Researcher: The target is the PTS cellobiose transporter subunit IIA from Anaerococcus: MNKLEVREICFNIISRTGKAMDSIDKSLSLAKDNCFDKSKEKLEEANKIIIEAHNFQTELLNSEAREEKIEFGPLLIHAQDHLMFSELYLKLAKELVLLYQNNN

The starting minibinder is: SSSSSSSSSVVRLLAAAIAFLARFRRRAEESDDESEDFAEDRRRQFRQLAQAVEELIRFYGAEAVIEALQ

Computed backbone of the complex, before any changes:
Amino acid sequence: MNKLEVREICFNIISRTGKAMDSIDKSLSLAKDNCFDKSKEKLEEANKIIIEAHNFQTELLNSEAREEKIEFGPLLIHAQDHLMFSELYLKLAKELVLLYQNNN
Amino acid sequence: SSSSSSSSSVVRLLAAAIAFLARFRRRAEESDDESEDFAEDRRRQFRQLAQAVEELIRFYGAEAVIEALQ
């Protein structure tokens, strides 16, 4: 479990964070339609998915700590960018949902 | 005191978002040879982030942006 594991970890991070971003977009749409309970459910779904993506990143870091060779390149960089973005986007969306709810 | 705390939190969140947008611009300028799929994802993320920031500005006004930049 070596080179293929690294690629699978990266694809899992990208796939998970992509689904999380889709759930956040749905949450914002629901909040604009005054469906705040469902909006918050979508934010919680996104948070759980981002935690799963972070667990895959932790596996990658543990492999580096054991001095195992890891293929560097655009895929790894792209996966890390996806994770960082999804965390920030979730924080922004949580604030926006509260604003939509409090200003209705 | 709670309204003061809320205002400070939003200013910090705006500052983080603006800093992240600046990093996206630098990466886009330096990464001319990356794949088109990754470039498309980066453009989507930039639009999503920019739209979220614009919404926050509409709620809190330009003064929050000025404070976040200082």

Modeller: All structures and binding effects here are computed predictions, not laboratory measurements.

Researcher: With leucine in place of Phe38 and arginine in place of Gln48, both on helix 2, does the binder hold on more firmly?

Modeller: Yes, it is predicted to, and this becomes the parent sequence. Gln48 hydrogen-bonds to target Asp25, whereas arginine forms salt bridges with both Asp22 and Asp25. Leucine keeps target His78 but gives up Pro74 and Leu75. Matching the acidic patch probably helps, though the substitutions come together.

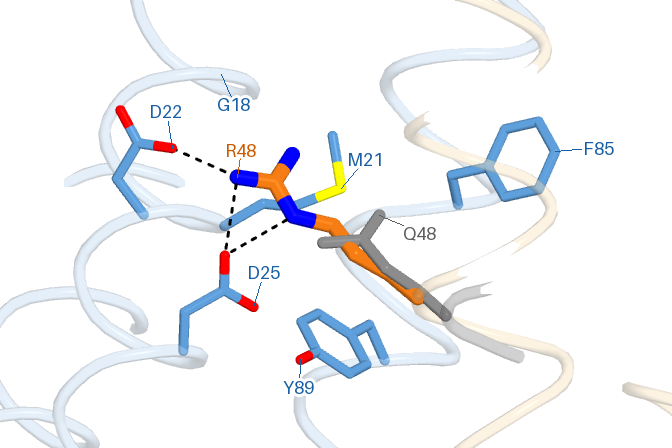
Arginine in place of Gln48 near target Asp22, Asp25 and Tyr89, with the old side chain gray, the new orange and target residues blue. In every panel, a dashed line is a polar contact in that particular model; the text counts only contacts that most of the models share.

Researcher: Are glutamine in place of Ser6 and arginine in place of Ser9, on helix 1, beneficial?

Modeller: No, they are inconsequential in the predictions, so the parent sequence stays. Neither serine has a steady target contact. Glutamine grazes target Leu99 and arginine pairs with Glu95, a salt bridge perhaps too exposed to add much.

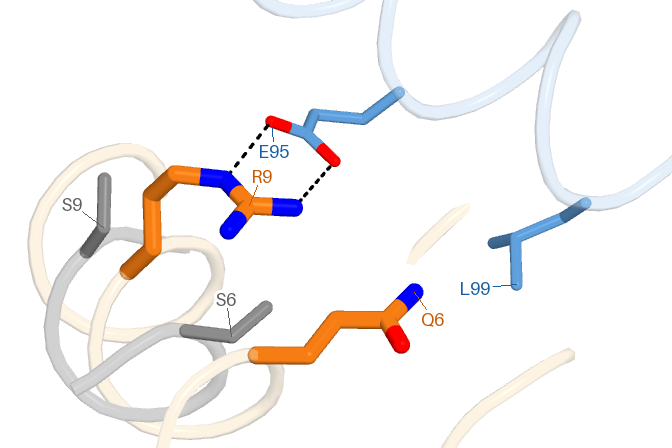
Glutamine and arginine in place of Ser6 and Ser9, near target Glu95 and Leu99.

Researcher: Is a step with serine in place of Val10, tyrosine in place of Arg42 and isoleucine in place of Leu56 favourable?

Modeller: No, it is predicted to be unfavourable and is dropped. Serine swaps packing against target Glu95 for a hydrogen bond. Tyrosine meets target His78, Asp81 and Phe85, where arginine only brushes His78, and isoleucine adds Leu99. These richer contacts do not explain the loss.

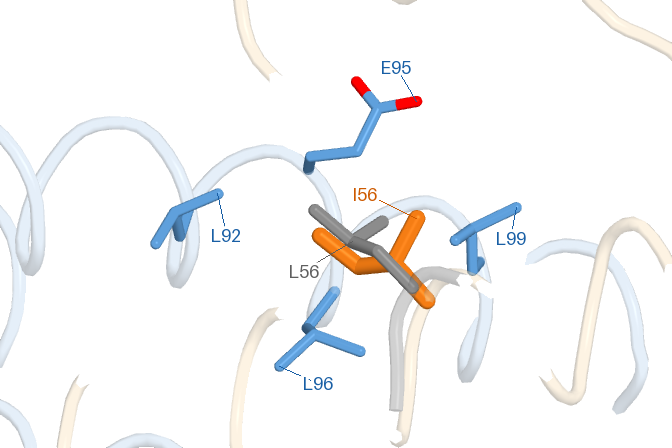
Isoleucine in place of Leu56, near target Leu92, Leu96 and Leu99.

Researcher: Would tyrosine in place of Phe20 and glutamine in place of Glu55 give a firmer hold?

Modeller: No, the modelled hold is less firm, and neither stays. Glutamine preserves the contacts with target Leu96 and Tyr100. Tyrosine keeps target Met84, Phe85 and Leu88 and hydrogen-bonds to the Asp81 backbone. Burying a hydroxyl in that greasy patch may cost more than the bond returns.

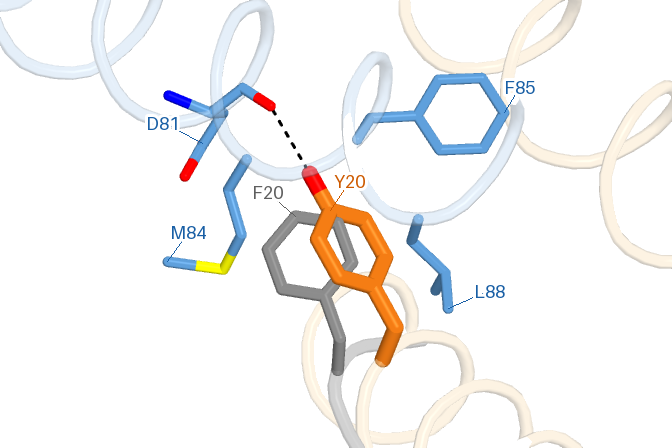
Tyrosine in place of Phe20, near target Asp81, Met84, Phe85 and Leu88.

Researcher: Does binding benefit from aspartate in place of Ala17, glutamine in place of Phe20, methionine in place of Leu38 and phenylalanine in place of Tyr60?

Modeller: No, the set is computed to be highly detrimental and is discarded. Methionine adds target Pro74, and phenylalanine keeps Leu99. Aspartate pairs with target Lys91 but puts charge against Leu88, which alanine merely skims, while glutamine loses nearly all the ring's packing. Polar groups on this hydrophobic surface are the likely problem.

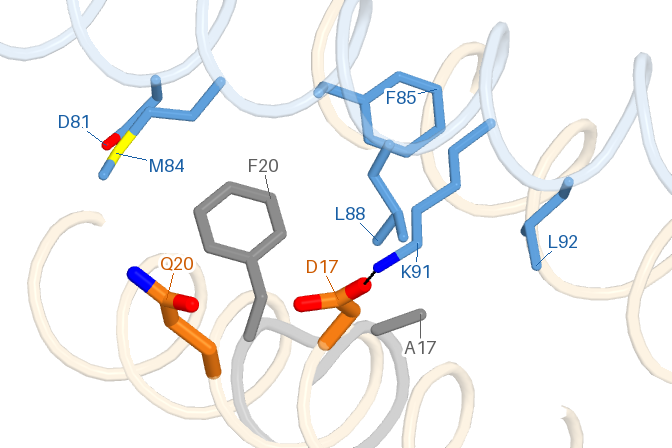
Aspartate and glutamine in place of Ala17 and Phe20, near target Met84, Leu88 and Lys91.

Researcher: Are alanine in place of Leu21, glutamine in place of Arg48, lysine in place of Leu49 and methionine in place of Phe59 favourable?

Modeller: No, the prediction is strongly unfavourable, and none is kept. The variant cannot be placed reliably, so its contacts are unknown. In the parent sequence, Leu49 lies against target Phe85, Leu88, Tyr89 and Leu92, plausibly a poor home for lysine's charge. Glutamine also cannot make Arg48's salt bridges.

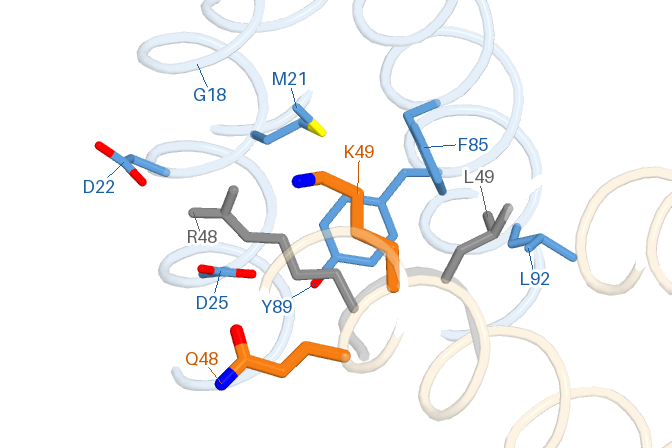
Glutamine and lysine in place of Arg48 and Leu49, overlaid on the parent's pose near target Asp25, Phe85 and Tyr89.

Researcher: With asparagine in place of Phe24, methionine in place of Leu49 and phenylalanine in place of Val53, is the grip firmer?

Modeller: No, a weaker grip is expected, so the parent sequence stands. Position 24 loses target Phe85, position 49 loses Leu88, and position 53 loses its faint touch on Leu92. Thinner hydrophobic packing may be responsible.

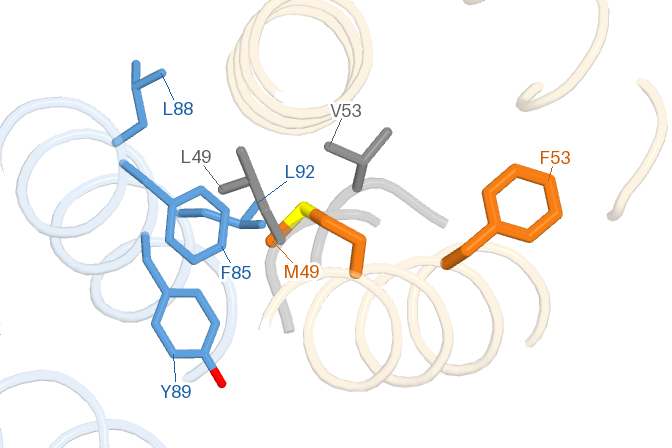
Methionine and phenylalanine in place of Leu49 and Val53, near target Phe85, Leu88 and Leu92.

Researcher: Can alanine in place of Phe20, isoleucine in place of Phe24 and leucine in place of Phe59 be considered beneficial?

Modeller: No, they are modelled as inconsequential and are not adopted. Positions 20 and 24 retain only target Phe85, and position 59 keeps Leu99 and Tyr100 but loses Leu96. Staying nonpolar seems to matter more here than staying aromatic.

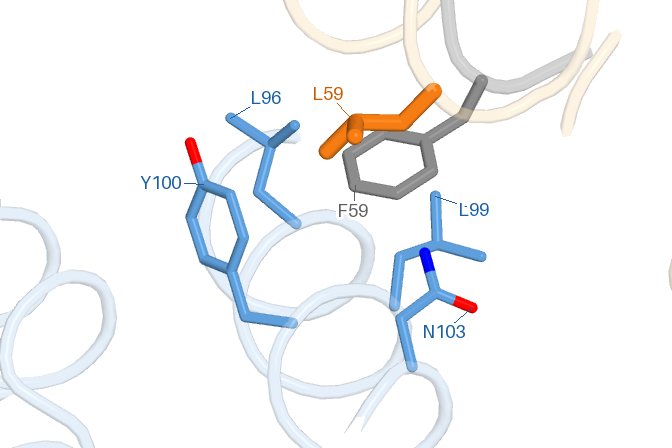
Leucine in place of Phe59, near target Leu96, Leu99 and Tyr100.

Researcher: Is it favourable to put asparagine in place of Leu13, glutamate in place of Phe20, aspartate in place of Phe46 and glutamate in place of Leu49?

Modeller: No, predicted binding is far worse, and the step is dropped. The binder shifts, positions 13, 20 and 46 have no stable partners, and position 49 keeps only target Phe85. Carboxylates are costly to take out of water, which probably disfavours them on this oily face.

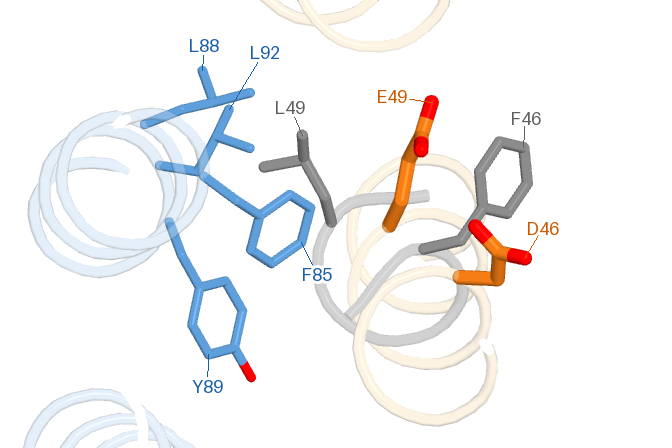
Aspartate and glutamate in place of Phe46 and Leu49, near target Phe85, Leu88 and Tyr89.

Researcher: Would phenylalanine in place of Leu38, serine in place of Asp41 and glutamine in place of Arg48 tighten the hold?

Modeller: No, the computed hold loosens, and none carries forward. Phenylalanine regains target Leu75, but serine loses Asp41's hydrogen bonds to target His78 and His82. Glutamine hydrogen-bonds to target Asp25 without the salt bridges. Either polar loss could matter.

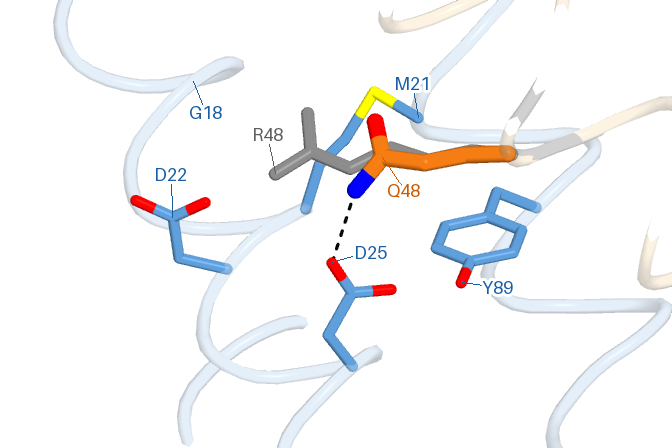
Glutamine in place of Arg48, near target Met21, Asp22 and Asp25.

Researcher: Are arginine in place of Ala17, asparagine in place of Asp41 and tryptophan in place of Phe59 beneficial?

Modeller: No, they are predicted to be severely detrimental and are discarded. No dependable bound arrangement emerges, so contacts cannot explain it. Arginine may be too large and polar for alanine's spot beside target Leu88 and Leu92.

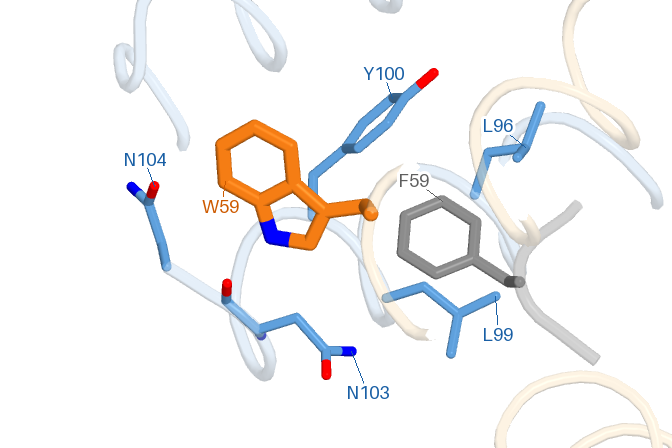
Tryptophan in place of Phe59, overlaid on the parent's pose near target Leu99 and Tyr100.

Researcher: Do phenylalanine in place of Leu38, serine in place of Asp41 and leucine in place of Arg48 favour binding?

Modeller: No, they are unfavourable as modelled, leaving the parent sequence unchanged. Phenylalanine again adds target Leu75, but serine bonds only to His82, and leucine keeps only Tyr89. Hydrophobic bulk seemingly cannot replace the polar pairings.

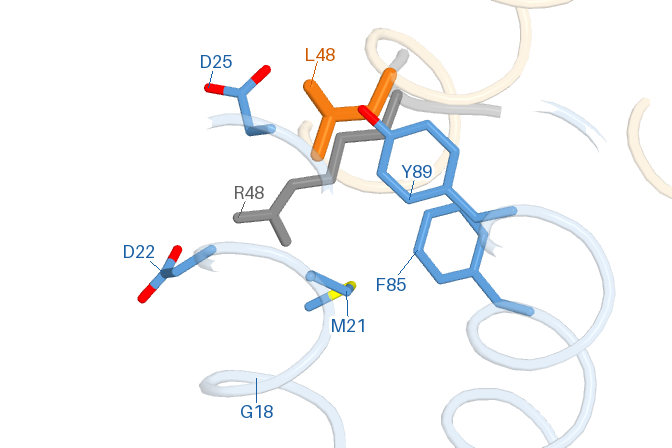
Leucine in place of Arg48, near target Asp22, Asp25 and Tyr89.

Researcher: With glutamine in place of Ser6, arginine in place of Ser9, serine in place of Gln45 and isoleucine in place of Leu56, is the hold firmer?

Modeller: Yes, it is predicted to be firmer, and this becomes the parent sequence. Arginine again pairs with target Glu95, which position 56 releases while keeping Leu92 and Leu96. The smaller Ser45 keeps target Phe85, and binder Phe46 now packs there too. Since the first two substitutions are neutral by themselves, position 45 or 56 probably contributes, perhaps in concert with them.

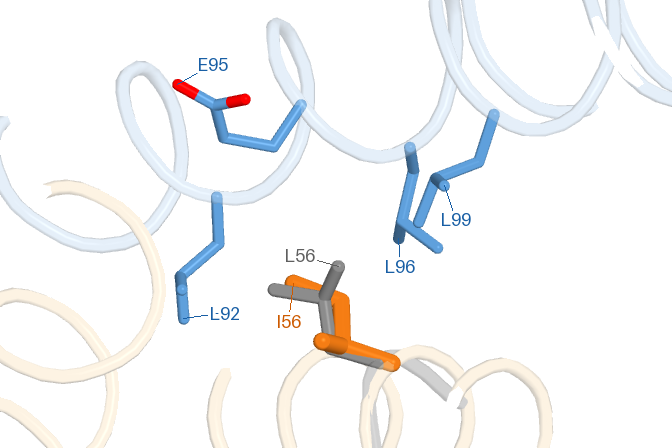
Isoleucine in place of Leu56, near target Leu92, Glu95 and Leu96.

Researcher: Is there a benefit from leucine in place of Ser2, threonine in place of Leu13 and isoleucine in place of Phe24?

Modeller: Yes, the computed effect is beneficial, and all three join the parent sequence. Position 2, in a loop, still has no steady partner. Threonine keeps target Lys91 and Leu92, and isoleucine keeps Asp81 and Phe85. Binder Glu55 gains packing against target Tyr100, but other packing is lost, so the contacts leave the gain unexplained.

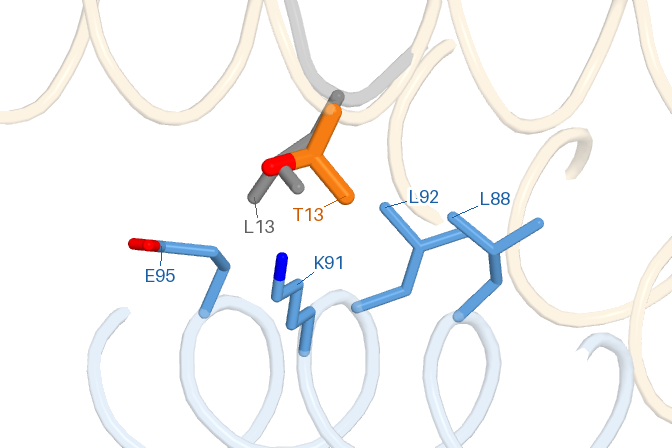
Threonine in place of Leu13, near target Lys91 and Leu92.

Researcher: Are serine in place of Val10 and leucine in place of Thr13 favourable?

Modeller: They are predicted to be neutral and are not retained. Leucine meets the same target residues as threonine. Serine replaces valine's packing against target Glu95 with a hydrogen bond, while binder Arg9 loses its salt bridge there, possibly an even trade.

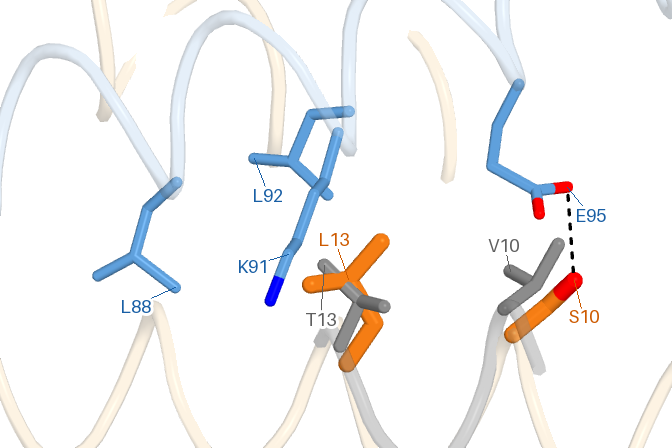
Serine and leucine in place of Val10 and Thr13, near target Lys91, Leu92 and Glu95.

Researcher: Would tyrosine in place of Ala17 and glutamine in place of Val53 make the binder hold more firmly?

Modeller: No, far less firmly by prediction, so neither stays. The variant's placement is uncertain. Both original residues lightly touch target Leu92, so crowding by tyrosine or polarity from glutamine could be at fault.

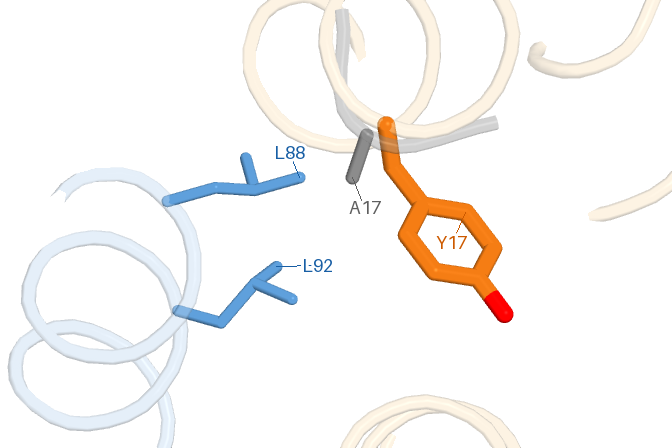
Tyrosine in place of Ala17, near target Leu88 and Leu92.

Researcher: Which design is best overall?

Modeller: It carries Leu2, Gln6, Arg9, Thr13, Ile24, Leu38, Ser45, Arg48 and Ile56, and is predicted to bind far better than the start, with a confidently modelled interface: SLSSSQSSRVVRTLAAAIAFLARIRRRAEESDDESEDLAEDRRRSFRRLAQAVEEIIRFYGAEAVIEALQ

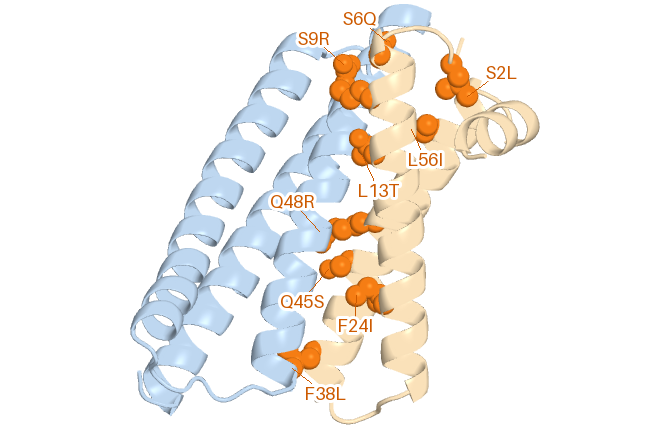
The final complex, with the target pale blue, the binder pale orange and side chains that differ from the start as orange spheres.

Researcher: What does this target want from a binder?

Modeller: The predictions favour nonpolar cover for the target strip from Met84 and Phe85 to Leu99 and Tyr100. Binder Phe20, Ile24, Phe46, Leu49, Ala52, Ile56 and Phe59 supply it, and smaller nonpolar residues appear tolerable at 20 and 59. Alongside, they favour binder Arg48 against target Asp22 and Asp25, and binder Asp41 bonding to target His78 and His82. Binder Arg27 and Arg9 add salt bridges to target Asp81 and Glu95.

Because substitutions come in groups, individual preferences remain inferences. The predictions disfavour designs with charge at binder position 49, polar groups at 20 or 24, bulk or charge at 17, or the loss of the charged pairings at 41 and 48.